Reading the interface of a helical minibinder

The starting design is a 66-residue minibinder that lays two helices across the strands and loops of a T9SS C-terminal target domain-containing protein from Ignavibacteriales.

Target sequence: MFIDDIELSMDVSSDVRDDVNINSFELKQNYPNPFNPSTVISYSIPQNAFVTLKVYNILGNEVSTLVNEQKAAGNYSVTFNASQLSTGIYFYTLQSGNYSETKKLILMK

Starting binder: SIDEIMELMDIVAEGIFEYNKMKKANPKNAKKYEKLIKLLAEAYEELQRMLEEEMAEEEEEEEEEQ

Co-folded model of the target and the binder:
């Protein structure tokens, strides 16, 4: 009768989920895009780090903060609800330490 | 058309984004970049109004046909 076959057994490279890219920070394009009024922003964190994900209008003014906390390594998703914003183009930036990446999203109400 | 207005808005928004980067990198020229950004922002706002009007007109036409 096997009691301890879960997680403790062996050094295998497949213990890491192969469909998860945790070797680097990554900011993915939101989906759907264009969107109305909600979209999903996905990103990857390669190691425990303090992370912000913020949305800005075209003038650079922050219109939303979606993430502002310490995050463990992994793949994440967050929903951005833009029901209170006007149709147009916005920028979203994932930032942690020296890493910073910005992409565009298109709200079509 | 809606597609044409959106394409112009995209071009203008990218321009504003790039000029803001140049402004931060070149503080001596900040007032020049601020003037350019303001003009582009005004154009963007006009395009945005045009887009909203075009989208509203398409919705009214679809309702009247039914």
């Amino acid at each position: 009768m096997f009691i301890d076959d879960i997680e403790l057994s062996m050094d295998v490279s497949s213990d890491v989920r192969d469909d998860v890219n945790i070797n680097s920070f990554e900011l993915k394009q939101n989906y759907p895009n264009p969107f109305n009024p909600s979209t999903v922003i996905s990103y990857s964190i390669p190691q425990n780090a303090f992370v912000t994900l913020k949305v800005y209008n075209i003038l650079g003014n922050e219109v939303s903060t979606l993430v502002n906390e310490q995050k463990a390594a992994g793949n994440y998703s967050v929903t951005f609800n833009a029901s209170q914003l006007s149709t147009g183009i916005y920028f979203y930036t994932l930032q942690s330490g020296n890493y910073s990446e910005t992409k565009k999203l298109i709200l079509m109400k | 058309s809606i597609d044409e207005i959106m394409e112009l808005m995209d071009i203008v928004a990218e321009g504003i984004f790039e000029y803001n980067k140049m402004k931060k990198a070149n503080p001596k020229n900040a007032k020049k970049y601020e003037k350019l950004i303001k003009l582009l922002a005004e154009a963007y706002e006009e395009l945005q109004r045009m887009l909203e009007e075009e989208m509203a007109e398409e919705e009214e036409e679809e309702e009247e046909e039914q």

On helix 1, the binder's Met6, Ala13 and Ile16 rest against the target's Met108, Ile89 and Ile58, respectively. Binder Phe17 meets target Phe91 and Thr102, while binder Asp10 and Glu14 form salt bridges with target Lys104. On helix 2, Tyr44 leans on target Ile58 and hydrogen-bonds to the Ile89 backbone, Gln48 hydrogen-bonds to the target's Thr87 backbone, and Met55 touches target Met108.

All structures and outcomes here are computed, not measured. Each candidate changes binder residues in the current lead, initially the starting design, and is compared with it.

In the Met9Ala, Gln48His and Glu52Asp candidate, the predicted interaction with the target is greatly weakened. Met9 and Glu52 only graze the target in the lead, so disturbing Gln48's bond to the target's Thr87 backbone is a plausible cause. With no reliable placement for this candidate, that remains a guess.

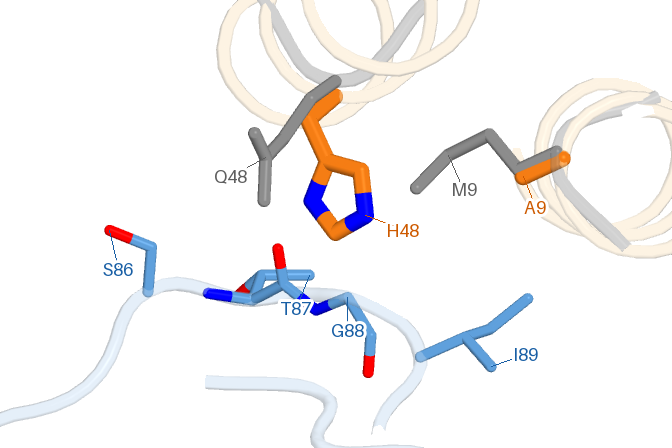
Gln48His and Met9Ala near target Ser86, Thr87, Gly88 and Ile89, with old side chains gray, new ones orange and target residues blue, as in the other close-ups. In every panel, a dashed line is a polar contact in that particular model; the discussion ignores those that don't recur across predictions.

Here Lys24Arg, Ala41Lys and Gln48Leu are examined. Predicted binding is greatly enhanced, and this becomes the current lead. Lys24 had no lasting contact, whereas Arg24 lies against target Gly60 and hydrogen-bonds to Asn61 and the backbone of Leu59 and Gly60, a job suited to its broad guanidinium group. Leu48 trades a hydrogen bond for nonpolar contact with target Thr87, and Lys41 loses alanine's light touch on target Leu59. Binder Phe17 also shifts off target Thr102 toward Ile58, gaining a backbone-to-backbone hydrogen bond. The three changes share the credit.

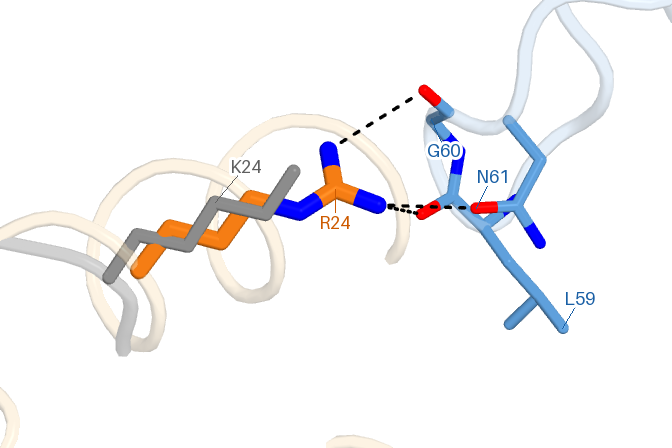
Lys24Arg beside target Leu59, Gly60 and Asn61.

With Ala13Leu and Phe17Ile, the binder's modelled hold on the target is weaker. In the lead, Ala13 fits against target Ile89 and Phe91, and Phe17 spans target Tyr56, Ile58, Gly60 and Phe91. The candidate sits differently, and neither replacement stays in contact. Both are still hydrophobic, which suggests that shape matters here.

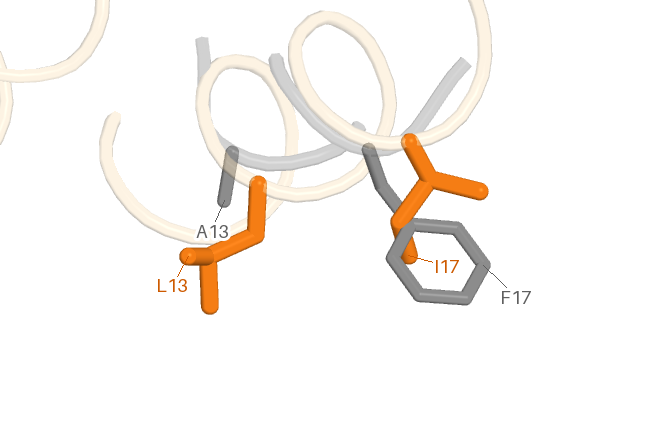
Phe17Ile and Ala13Leu, with no target residue near enough to draw.

Following Asn20His and Leu48Ala, the target is expected to be bound far worse than by the current lead. The lead's Asn20 rests on target Leu59 and its Leu48 on Thr87. A ring may fit poorly at the first site and alanine may fall short at the second, but the modelled complex is too uncertain to tell.

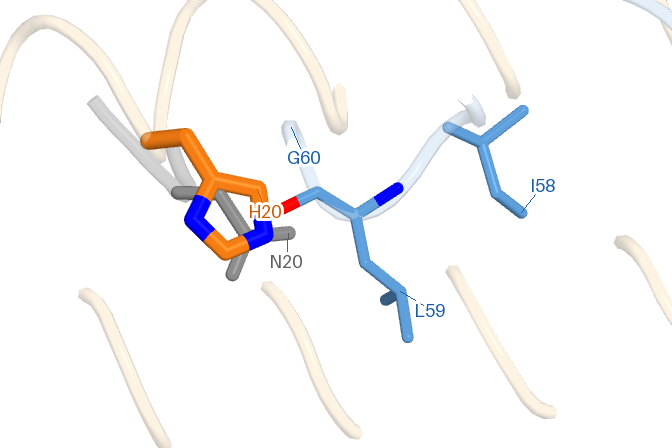
Asn20His beside target Ile58, Leu59 and Gly60.

In the Met6Tyr, Ala13Val and Ile16Glu candidate, the computed interaction is much weakened. The binder repositions, losing Met6's contacts with target Pro34 and Ile106, Ala13's with Ile89 and Phe91, and Ile16's with Ile58. Extra bulk at the first two sites and a charge facing isoleucine could each upset this nonpolar face.

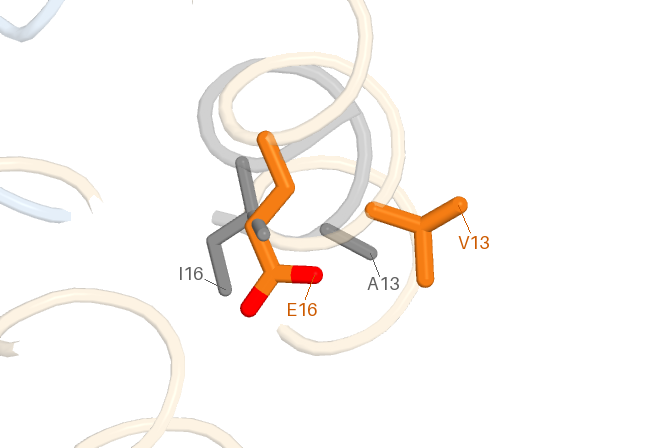
Ala13Val and Ile16Glu, with no target residue near enough to draw.

Next come Glu14Phe, Arg24Ala and Leu51Tyr. Predicted binding is sharply diminished, and no dependable arrangement emerges. Phenylalanine cannot make Glu14's salt bridge with target Lys104, and alanine cannot reproduce Arg24's side-chain hydrogen bonds. Tyrosine also puts a larger ring where Leu51 meets target Met108. Any of these could contribute.

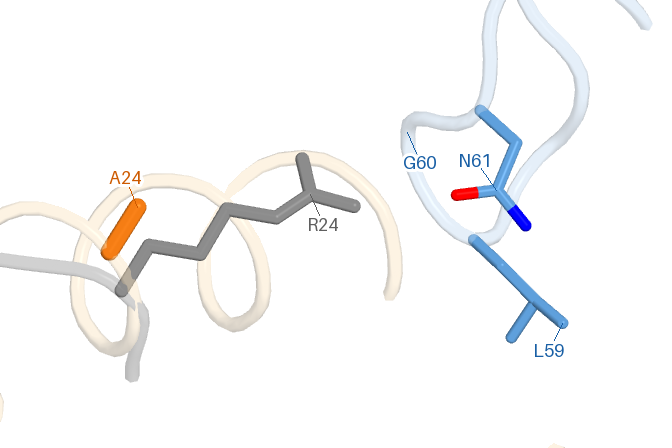
Arg24Ala beside target Leu59, Gly60 and Asn61.

With Met9Leu, Glu14Asp and Glu52Asp, the predicted hold is weaker. Leu9 brushes target Ile89 as methionine did, and Asp14 keeps the salt bridge to target Lys104 while nestling against it. Asp52 loses a faint contact with target Thr87, and binder Arg24 no longer lies against target Gly60. These small differences do not clearly explain the decline.

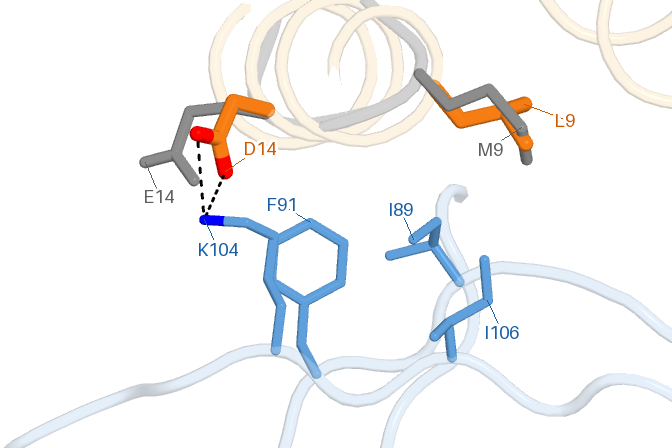
Glu14Asp and Met9Leu near target Ile89, Phe91, Lys104 and Ile106.

After Asn20Gln and Leu51Pro, the target is expected to be bound far worse than by the current lead. Gln20 keeps asparagine's contact with target Leu59, but Pro51 loses leucine's contact with target Met108. Proline also lacks the backbone NH that a helix relies on, making it the likelier cause.

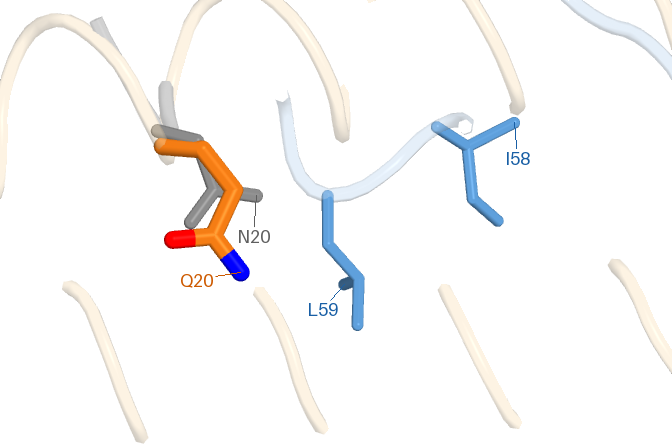
Asn20Gln beside target Ile58 and Leu59.

In the Ala13Arg and Phe17Val candidate, the modelled interaction is weakened. The binder docks another way, with both positions off the target. A long, charged arginine probably suits target Ile89 and Phe91 poorly, and valine offers much less surface than the phenyl ring.

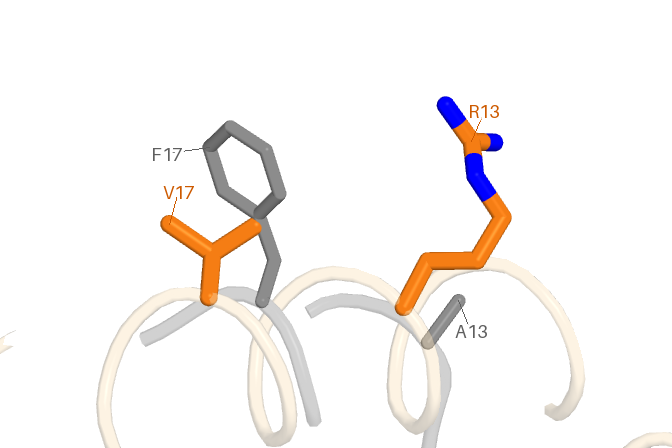
Phe17Val and Ala13Arg, with no target residue near enough to draw.

Here the changes are Phe17Ser and Arg24Lys. Computed binding is diminished. The binder again sits differently, and neither residue holds a contact. Serine gives up the ring's nonpolar surface around target Tyr56 and Phe91. Lysine keeps the charge, but may be less able to bridge several acceptors along the target's Leu59 to Asn61 loop.

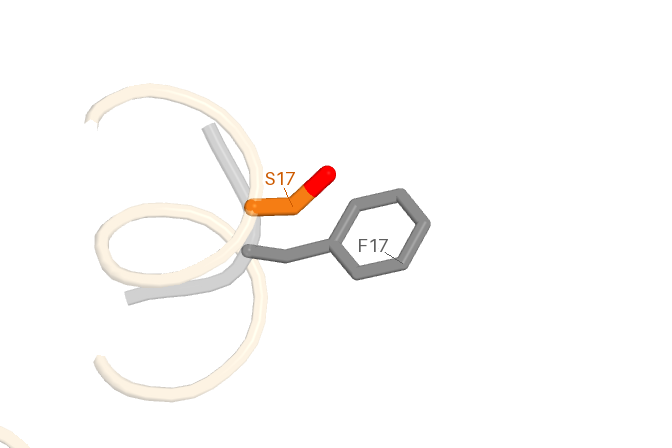
Phe17Ser, with no target residue near enough to draw.

With Asp10Thr and Met55Arg, the predicted hold is stronger, and this becomes the current lead. Thr10 still rests on target Lys104 but gives up aspartate's salt bridge, leaving the one from binder Glu14. Arg55 keeps methionine's contact with target Met108 and adds a hydrogen bond to the Lys109 backbone. Elsewhere, binder Met6 regains contact with target Met108, while Arg24 loses its hydrogen bonds to target Gly60 and Asn61. Arginine's pairing of a nonpolar stem with a bonding tip may explain the gain, though neither change is tested alone.

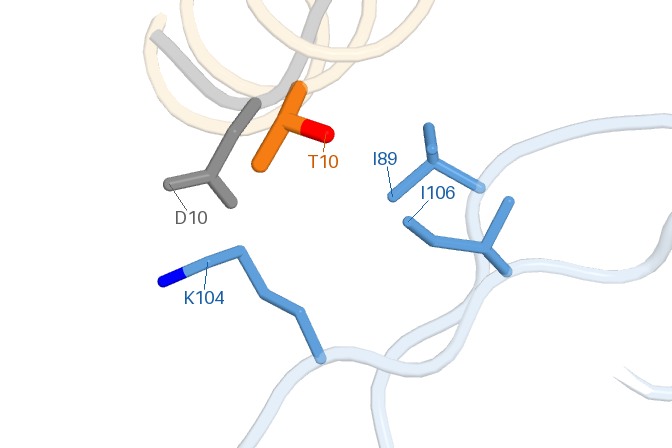
Asp10Thr near target Ile89, Lys104 and Ile106.

Following Asn26Asp and Leu36Arg, the target is expected to be bound about as well as by the current lead, which stays in place. Position 26 is in the binder's loop and position 36 is on helix 2. Neither engages the target before or after, which probably explains why the new charges are tolerated.

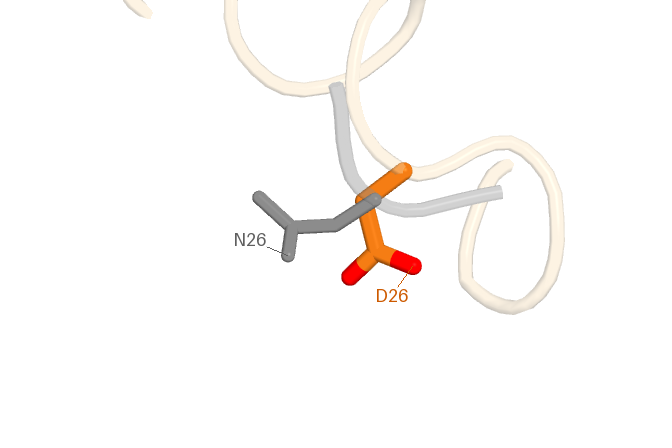
Asn26Asp, with no target residue near enough to draw.

In the Ala13Ser and Arg55Glu candidate, the predicted interaction is greatly weakened. Ser13 still touches target Ile89 and Phe91, but brings a hydroxyl into nonpolar surroundings. Glu55 still touches target Met108, but loses the bond to the Lys109 backbone. Much of the packing survives, so the cost may lie in the mismatched polar groups.

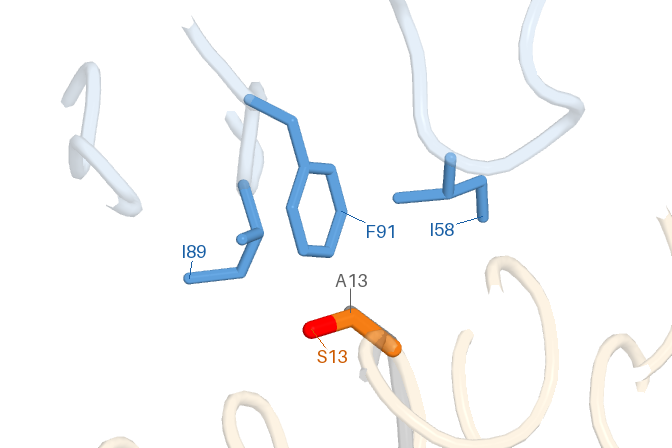
Ala13Ser near target Ile58, Ile89 and Phe91.

Next are Phe17Asp and Leu51Val. Modelled binding is sharply diminished. Asp17 keeps only target Phe91 from the ring's contacts and loses the backbone bond to Ile58, while the shorter Val51 no longer reaches target Met108. Binder Met6 and Asn20 also slip off target Pro34 and Leu59, suggesting that the fit loosens well beyond the changed sites.

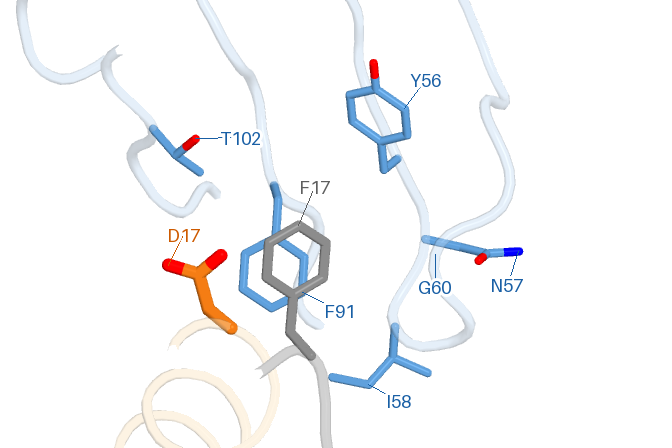
Phe17Asp near target Tyr56, Ile58, Gly60 and Phe91.

With Tyr44Met and Leu51Phe, the computed hold is far weaker, and the binder's placement is uncertain. The lead's Tyr44 lies against target Ile58 and Ile89 and hydrogen-bonds to the Ile89 backbone. Methionine has neither the ring nor the hydroxyl for that double role, and Phe51 may fit target Met108 less well than leucine.

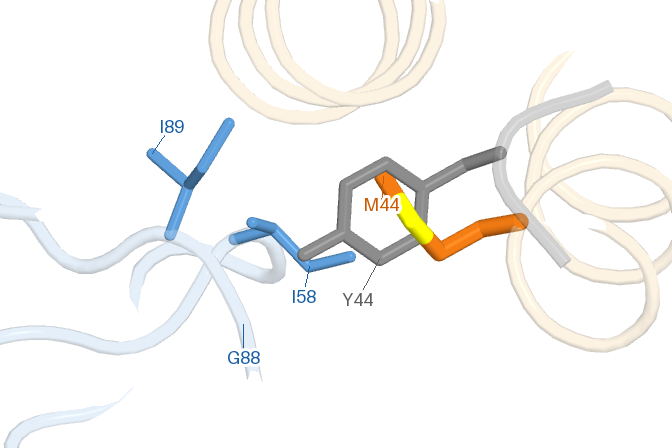
Tyr44Met beside target Ile58, Gly88 and Ile89.

After Met6Phe and Phe17Met, the target is expected to be bound far worse than by the current lead. Phe6 keeps target Met108 but trades Pro34 for Ile106. Met17 touches only target Phe91, losing Tyr56, Ile58 and Gly60, and binder Asn20 and Leu51 lose their contacts too. A flexible chain appears to be a poor substitute for a flat ring at position 17.

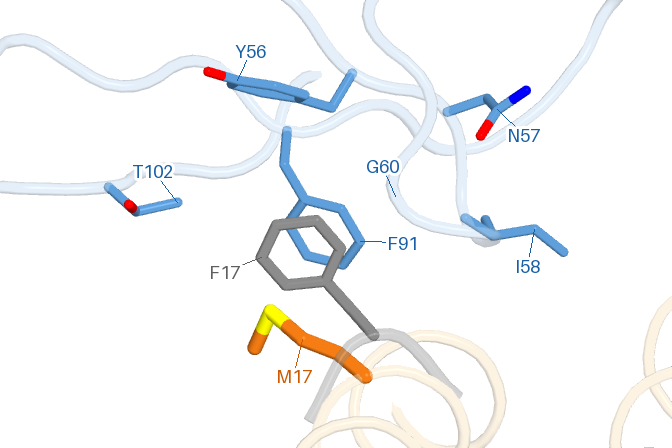
Phe17Met near target Tyr56, Ile58, Gly60 and Phe91.

In the Phe17Arg and Leu51Arg candidate, the predicted interaction is much weakened. The binder takes up another position, and neither arginine settles on the target. Both replace nonpolar contacts, around target Phe91 and Met108, where burying a charge would probably be costly.

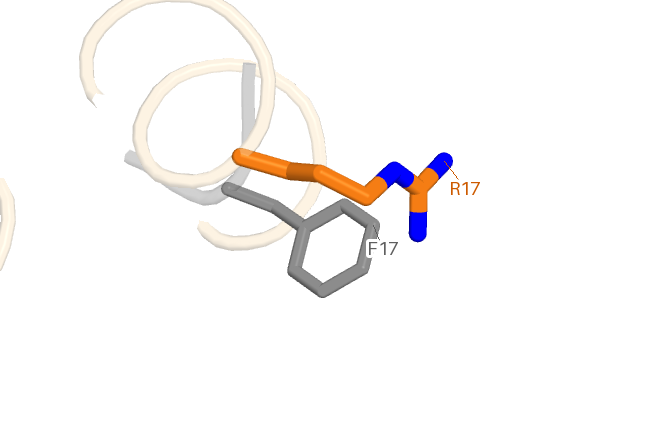
Phe17Arg, with no target residue near enough to draw.

Here Phe17Leu and Tyr44Phe are examined. Predicted binding is greatly diminished, with no trustworthy model of the complex. Leucine lacks the flat ring that spans target Tyr56 to Phe91 in the lead, and Phe44 lacks the hydroxyl presumably bonding to the target's Ile89 backbone. Both changes look conservative, and their effects cannot be separated.

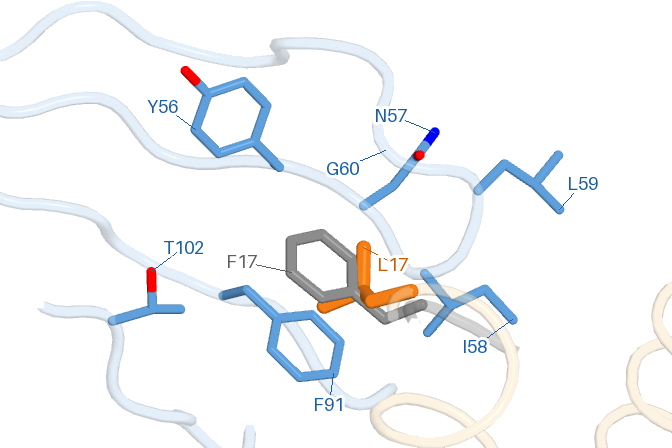
Phe17Leu near target Tyr56, Ile58, Leu59, Gly60 and Phe91.

The best design overall carries Asp10Thr, Lys24Arg, Ala41Lys, Gln48Leu and Met55Arg. It has a confidently modelled interface and is predicted to bind far better than the starting design.

Final binder: SIDEIMELMTIVAEGIFEYNKMKRANPKNAKKYEKLIKLLKEAYEELLRMLEEERAEEEEEEEEEQ

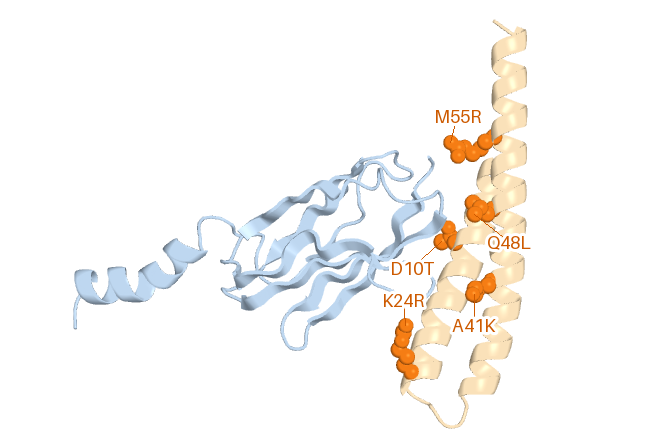
The final complex, with the target pale blue, the binder pale orange and side chains that differ from the start as orange spheres.

Because the changes always come in groups, preferences at single positions are inferences. At the center, the predictions favor a closely fitted nonpolar face on the binder: Phe17 across target Tyr56, Ile58, Gly60 and Phe91, a small Ala13 against Ile89 and Phe91, Ile16 on Ile58, and Tyr44 supplying both packing and a bond to the Ile89 backbone. Binder Met6 and Leu51 cover target Met108, Leu48 meets Thr87, and Asn20 and Lys41 rest on Leu59 in the final model.

Around that core, the predictions favor long polar side chains: binder Arg24 and Arg55 reach the target's backbone at Leu59 and Lys109, and Glu14 pairs with Lys104, where a second salt bridge from position 10 appears dispensable. They argue against replacing Phe17 with a nonaromatic residue, adding bulk or polarity at 13, stripping Tyr44 of its hydroxyl, swapping Leu51 for proline or a differently sized side chain, and placing charges against the target's nonpolar patch.